# Fitting a nanobody to an Sm domain

An exposed strand edge beside a patch of greasy side chains poses a double chemical problem. The backbone needs precisely aligned hydrogen-bond partners, while the leucines and valines need a complementary surface to shelter them from water. This site, on an Sm domain-containing protein from seed plants, offered both, along with an N-terminal loop.

Target sequence: MSGRKETVLDLAKFVDKGVQVKLTGGRQVTGTLKGYDQLLNLVLDEAVEFLRDADDPLKTTDQTRRLGLIMT

Starting nanobody: QVQLVESGGGLVQPGGSLRLSCAASGRDASLSSFFALAWFRQAPGQGLEAVATIFTRIGLLYYADSVKGRFTISRDNSKNTLYLQMNSLRAEDTAVYYCAASRALSDSYDYWGQGTLVTVSS

In silico complex, binder last:
């Protein structure tokens, strides 16, 4: 019962897919995954950051900021 | 040796909610030791569908389009448990749900639970 090996995990399969990324400091970003490097830095296009609460910087809000093309 | 045990499935009406749990135990079974943690589902007569995935070390989350905005994957490292919060459930969400884990990016998922049945019916 060690597991099922018919499912292949491959980060390349997520290229051109909408993804969510939690960055350092609790920032949350969504975007389209365009690529990654050997250190697993990600390239996101059409990236949007969800801004944090003005009164509680640990709390994410529905307010957003467009970031465009970024590398995380 | 790693064991994954799902719980929380059951019968629920459309529009309802369930939270699935996947408790990990065994040698080197800390959730933080896995590179990827995921929920899959399989409806009768269908193949496996990846529902939600956490790539733990890089902070990347993926949701299938059919569940975006309704399902949330999360984990509690102190309880060594992976969760799937399922809201606004629909009949098409009926399936056996499996948790799975992988230790490396280019590997298959080597660790699977036995599954928990979710039935959404009025």
């Amino acid at each position: 019962m060690s597991g099922r090996k018919e499912t292949v995990l491959d980060l390349a399969k997520f290229v051109d897919k909408g993804v969510q990324v939690k960055l350092t400091g609790g920032r949350q970003v969504t975007g389209t995954l365009k690529g990654y490097d050997q250190l697993l830095n990600l390239v996101l296009d059409e990236a949007v950051e969800f801004l944090r609460d003005a009164d509680d910087p640990l709390k994410t809000t529905d307010q957003t900021r467009r970031l465009g093309l970024i590398m995380t | 040796q790693v064991q994954l045990v799902e719980s929380g499935g059951g019968l629920v009406q459309p529009g309802g909610s369930l939270r699935l749990s996947c408790a990990a135990s065994g040698r080197d079974a800390s959730l933080s030791s896995f590179f990827a943690l995921a929920w899959f589902r399989q409806a009768p007569g269908q193949g496996l569908e990846a529902v939600a995935t956490i790539f733990t070390r890089i902070g990347l989350l993926y949701y299938a389009d059919s569940v975006k905005g309704r399902f949330t994957i999360s984990r509690d490292n102190s309880k060594n448990t992976l969760y799937l919060q399922m809201n606004s459930l629909r009949a098409e969400d009926t399936a056996v749900y499996y948790c799975a884990a992988s230790r490396a990016l280019s590997d298959s998922y080597d660790y699977w639970g036995q599954g928990t049945l979710v039935t959404v019916s009025s």

All structures and binding effects here were computed, and none was measured. Residues are numbered sequentially along each chain, without an antibody numbering scheme. Each candidate carried substitutions in the working design, meaning the best nanobody so far.

## 1. R57P

The interface after R57P was predicted to be less stable, and the substitution was dropped. R57, in the binder's CDR2, had no steady target contact, yet the proline variant could not be placed confidently. Proline may have distorted the loop by restricting its backbone.

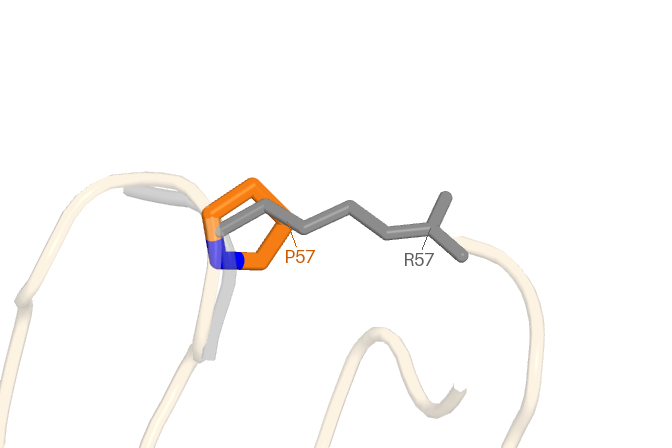
R57P is shown with the old side chain gray and the new one orange; target residues, blue in close-ups, are too distant to be drawn here. Throughout, dashed lines are the polar contacts of just the one model drawn; the description keeps to bonds found in a majority of the models.

## 2. F35W

The F35W mutant was expected to bind about as avidly as the working design, which stayed unchanged. In CDR1, F35 lay against target L9 and L40. Tryptophan kept only L40, and binder L105 lost target L11, so the larger ring offered no evident advantage.

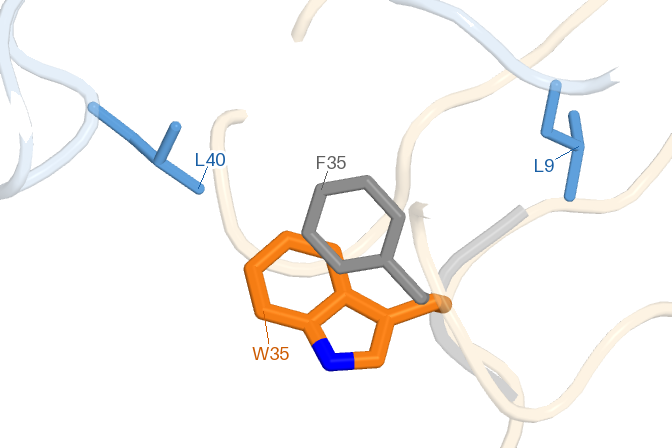
F35W is shown with target L9 and L40.

## 3. L105G

After L105G, the binder was predicted to hold the target more loosely, so leucine stayed. This CDR3 side chain had covered target L11 and L40. Glycine gave no reliable pose, perhaps because it removed that hydrophobic cover and loosened the loop.

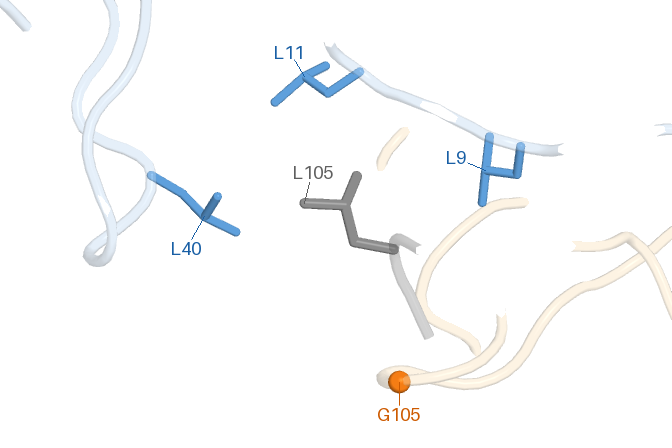
L105G is laid onto the earlier design's pose, beside target L9, L11 and L40.

## 4. I58W and D107E

Together, I58W and D107E lowered the interface's modelled stability and were discarded. I58 in CDR2 had touched target L40, while D107 in CDR3 shared a backbone hydrogen bond with target L9. The variant's placement was uncertain, and neither substitution could be blamed alone.

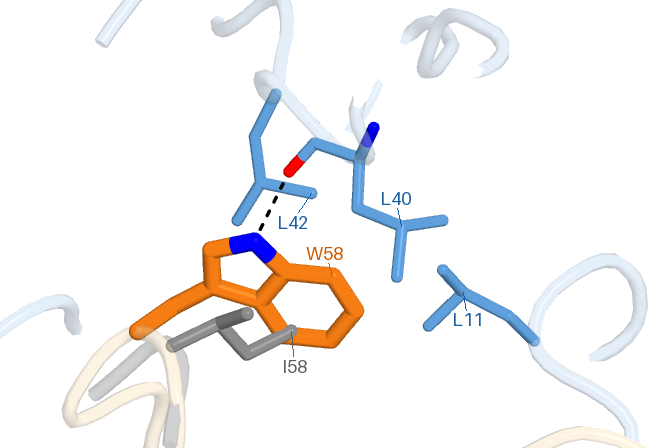
I58W is shown with target L11, L40 and L42.

## 5. G59N

The G59N mutant was expected to bind less avidly and was set aside. G59 in CDR2 had paired backbone to backbone with K22 on the target's strand, but asparagine yielded no dependable pose. Glycine may allow a backbone shape that other residues adopt less easily.

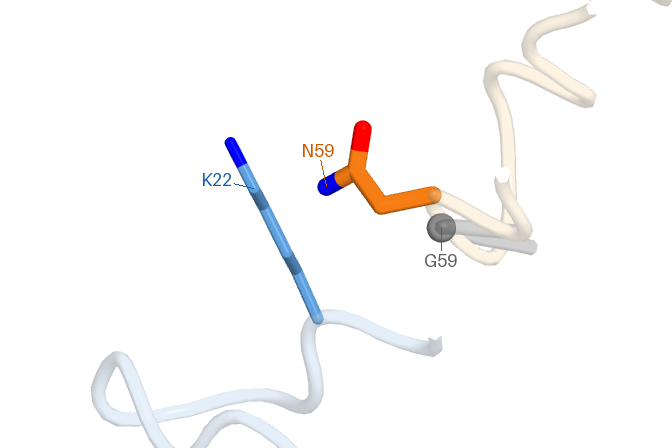
G59N is shown beside target K22.

## 6. L105V and S106V

With L105V and S106V, the predicted grip loosened, and neither was kept. Binder L105 had rested on target L11 and L40, while S106 only grazed target L9. Adjacent beta-branched valines may have reshaped CDR3, but no trustworthy pose emerged and their effects could not be separated.

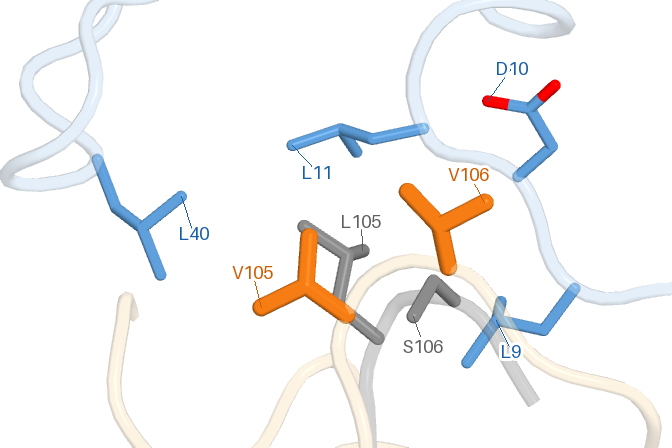
L105V and S106V are shown with target L9, D10, L11 and L40.

## 7. F55Y and Y62I

The interface after F55Y and Y62I was predicted to be more stable, and both CDR2 substitutions entered the working design. F55 had contacted target L9, L11 and F14. Tyrosine, which adds a hydroxyl to the ring, lay against target V8 and L9 and hydrogen-bonded to the V8 backbone. At position 62, isoleucine kept target F14 but gave up K17.

The pose also shifted. Binder F35 reached target V8, and framework F40 and L48 met target E6, while binder A36, F40 and L105 lost target L9, T7 and L11, respectively. The gain could not be assigned to either substitution alone.

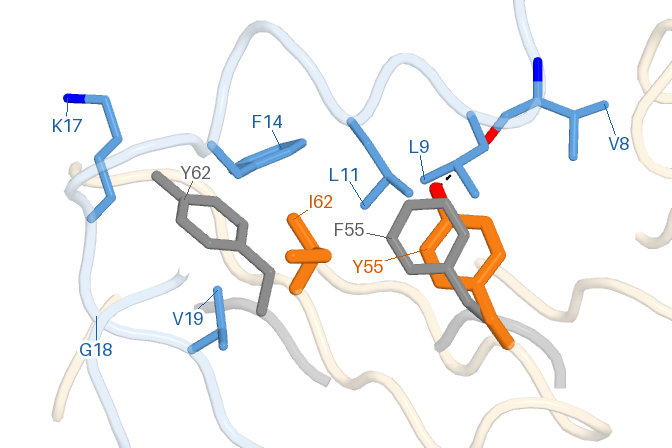
F55Y and Y62I are shown with target V8, L9, L11, F14, K17, G18 and V19.

## 8. G59N

In this new setting, the G59N mutant was expected to bind less avidly, so glycine remained. Asparagine preserved the backbone bond to target K22 and added packing against it, while binder Y55, R57 and I58 gained contacts too. These additions did not explain the loss, though backbone strain might.

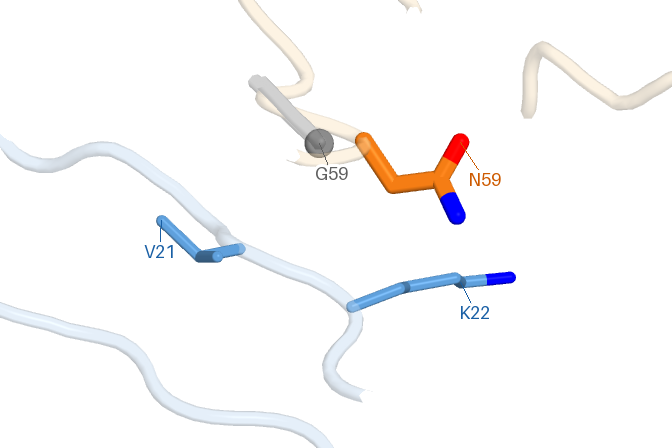
G59N is shown with target V21 and K22.

## 9. A36V and I58W

After A36V and I58W, the modelled hold was looser, and the pair was dropped. In CDR1, valine settled against target V8, which alanine had only brushed. Tryptophan extended position 58's reach from target L40 to L11 and L42. However, binder F35 and S102 lost target V8, and Y55 lost target L9, suggesting that added bulk displaced existing packing.

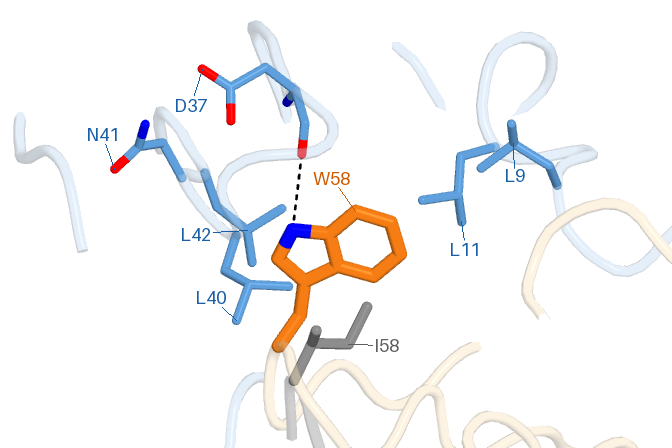
I58W is shown with target L9, L11, D37, L40, N41 and L42.

## 10. A104R

A104R gave a more stable computed interface and was carried forward. Both residues merely skimmed target V8, but nearby in CDR3, S106 and D107 gained backbone hydrogen bonds to target V8 and E6, respectively, as S108 lost target K5. Arginine plausibly acted indirectly, through the loop's conformation.

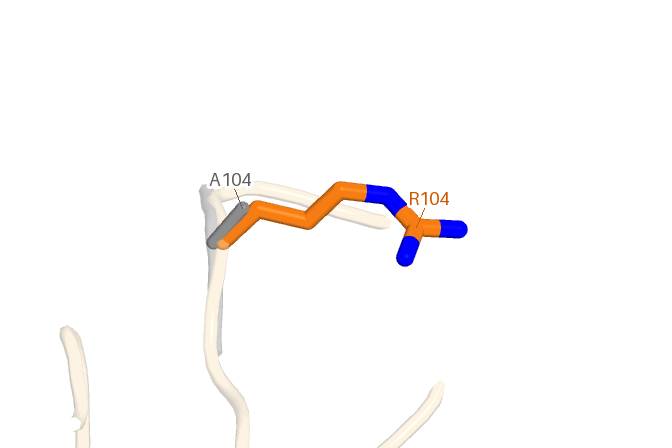
A104R is shown with no target residue near enough to draw.

## 11. Y55R and G59L

The mutant carrying Y55R and G59L was expected to bind far less avidly and was rejected. It replaced both the ring lying on target V8 and L9 and the glycine paired with target K22. No credible pose resulted, and either change could have been responsible.

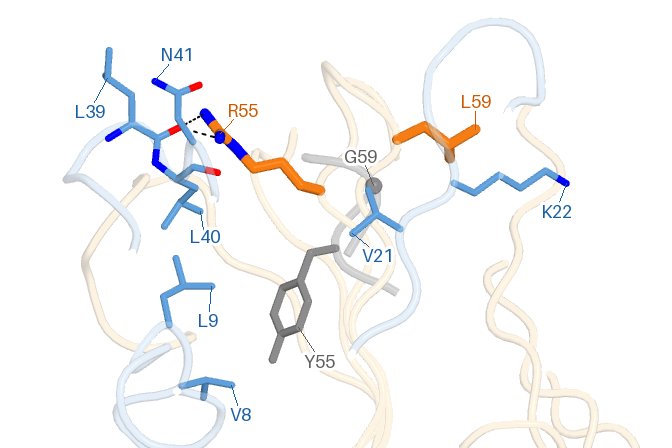
Y55R and G59L are shown with target V8, L9, V21, K22, L39, L40 and N41.

## 12. G59N

After G59N, the R104-bearing binder was predicted to hold on far more loosely, and glycine stayed. Asparagine retained the backbone pairing with target K22, adding packing and hydrogen bonding there. Although binder Y55 and R57 gained contacts, S106 and D107 lost their backbone bonds to the target, so the disturbance may have spread to CDR3.

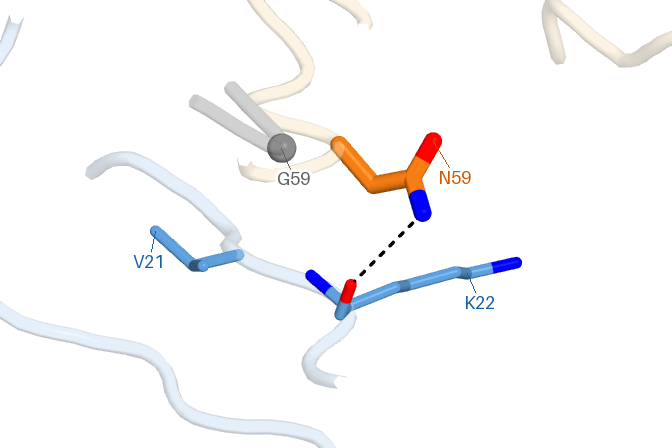
G59N is shown next to target V21 and K22.

## 13. G59Y

The modelled interface after G59Y was less stable, and the candidate was discarded. Tyrosine leaned on target K22 but lost glycine's backbone bond to it. Binder Y55 gained contacts, while F35, L105 and S106 lost some. Again, a side chain seemed to suit this position poorly.

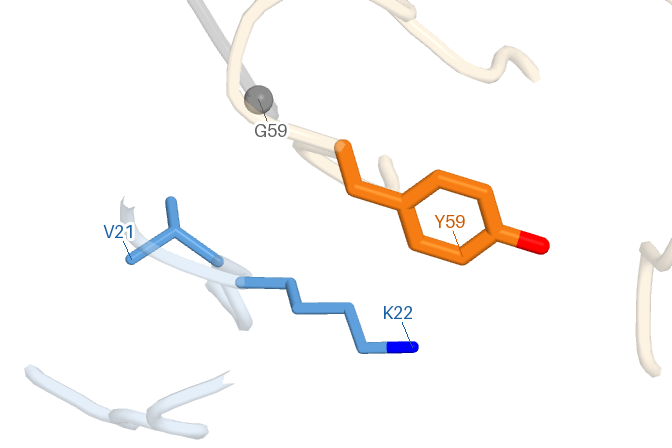
G59Y is shown with target V21 and K22.

## 14. F35K

The F35K mutant was expected to bind more avidly and became the working design. F35 had touched target V8, L9 and L40, whereas lysine made no lasting contact. Binder Y55 gained packing on target L11 and L40 and a hydrogen bond to the target's D10 backbone. Meanwhile, binder L105 lost target L9, and S106 and D107 lost their backbone bonds to target V8 and E6.

Removing the ring may have let Y55 settle in. Yet similar Y55 contacts had accompanied G59Y, so they could not fully explain the gain.

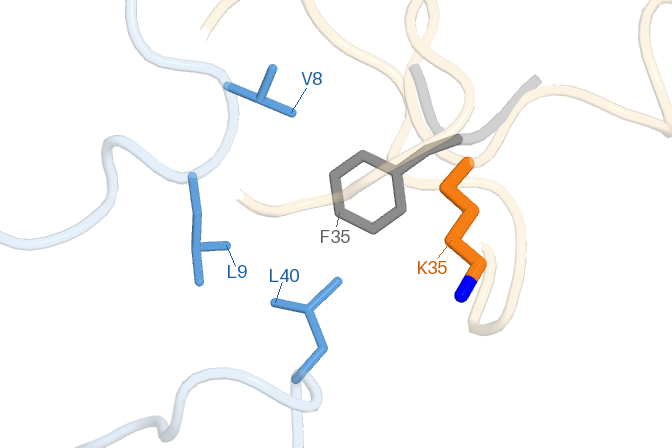
F35K is shown with target V8, L9 and L40.

## 15. I58W

After I58W alone, the predicted hold was far looser, so isoleucine stayed. Tryptophan kept target L40 and L42, reached V21, L23 and T72, and hydrogen-bonded to the target backbone at K22 and L40. Its CDR2 neighbours lost out: R57 gave up its bond to target L40, and L60 and L61 lost packing on target L42 and K22. The large ring probably crowded them.

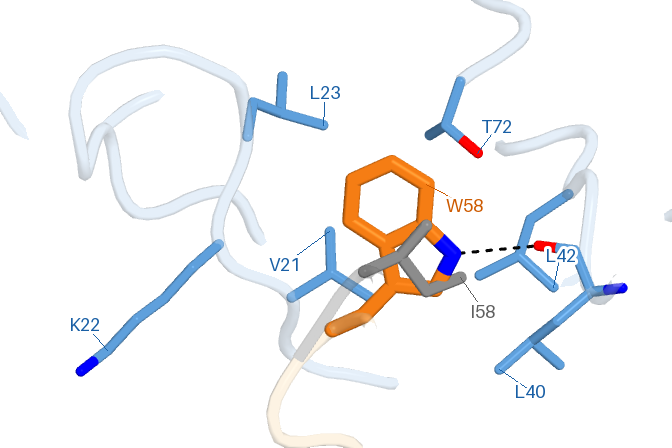
I58W is shown with target V21, K22, L23, L40, L42 and T72.

## 16. R104P

R104P left the computed interface far less stable and was dropped. Arginine had scarcely touched target V8, yet the proline variant could not be positioned reliably. Proline's rigidity and missing amide hydrogen may have disrupted CDR3.

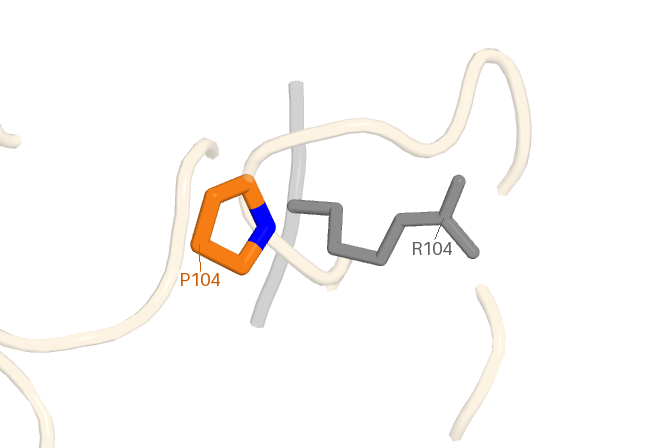
R104P is shown with no target residue within drawing distance.

## 17. Y55W

The Y55W mutant was expected to bind far less avidly, and tyrosine was retained. It had nestled among target V8, L9, L11 and L40 while hydrogen-bonding to the V8 and D10 backbone. Tryptophan gave no convincing pose, plausibly because it is bulkier and lacks the hydroxyl.

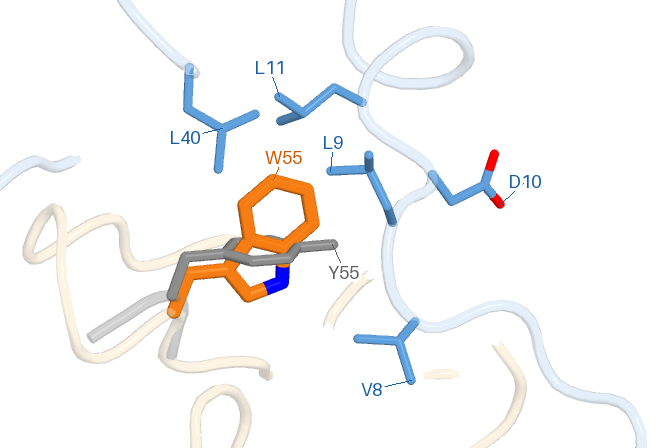
Y55W is shown with target V8, L9, D10, L11 and L40.

## What this target wants

The best design combined F35K, F55Y, Y62I and A104R. It was predicted to bind far better than the starting nanobody, with moderate confidence in its modelled interface.

Final sequence: QVQLVESGGGLVQPGGSLRLSCAASGRDASLSSFKALAWFRQAPGQGLEAVATIYTRIGLLIYADSVKGRFTISRDNSKNTLYLQMNSLRAEDTAVYYCAASRRLSDSYDYWGQGTLVTVSS

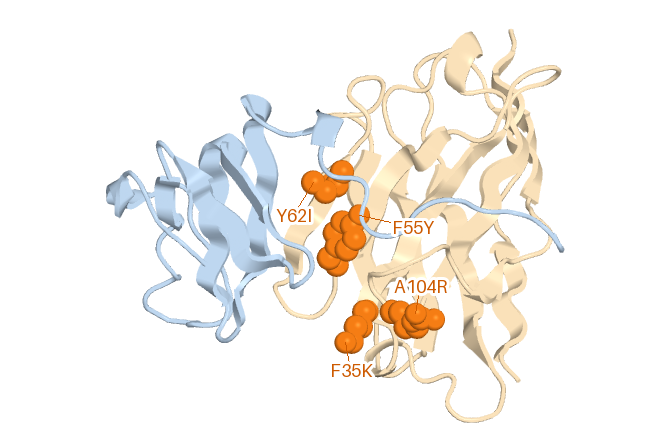
The final complex is shown with the target pale blue, the binder pale orange and side chains that differ from the start as orange spheres.

The predictions favored a CDR2 that combined hydrophobic packing with backbone recognition. Tyrosine at 55 supplied both. Aliphatic I58, L60 and I62 covered target L11, F14, V19, L40 and L42, while G59 and L61 paired with the target strand at K22 and Q20.

In CDR3, they favored leucine at 105 against target L40 and arginine at 104, with the D107 and Y109 backbones bonded to target V8 and E6. Framework residues met the target's N-terminal loop, and binder D65 formed a salt bridge with target K17, though these positions went untested. At binder position 35, lysine was preferred to an aromatic ring.

The predictions argued against replacing G59, shortening L105, or placing proline at 57 or 104 or tryptophan at 55 or 58. Extra contacts alone were a poor guide to predicted binding.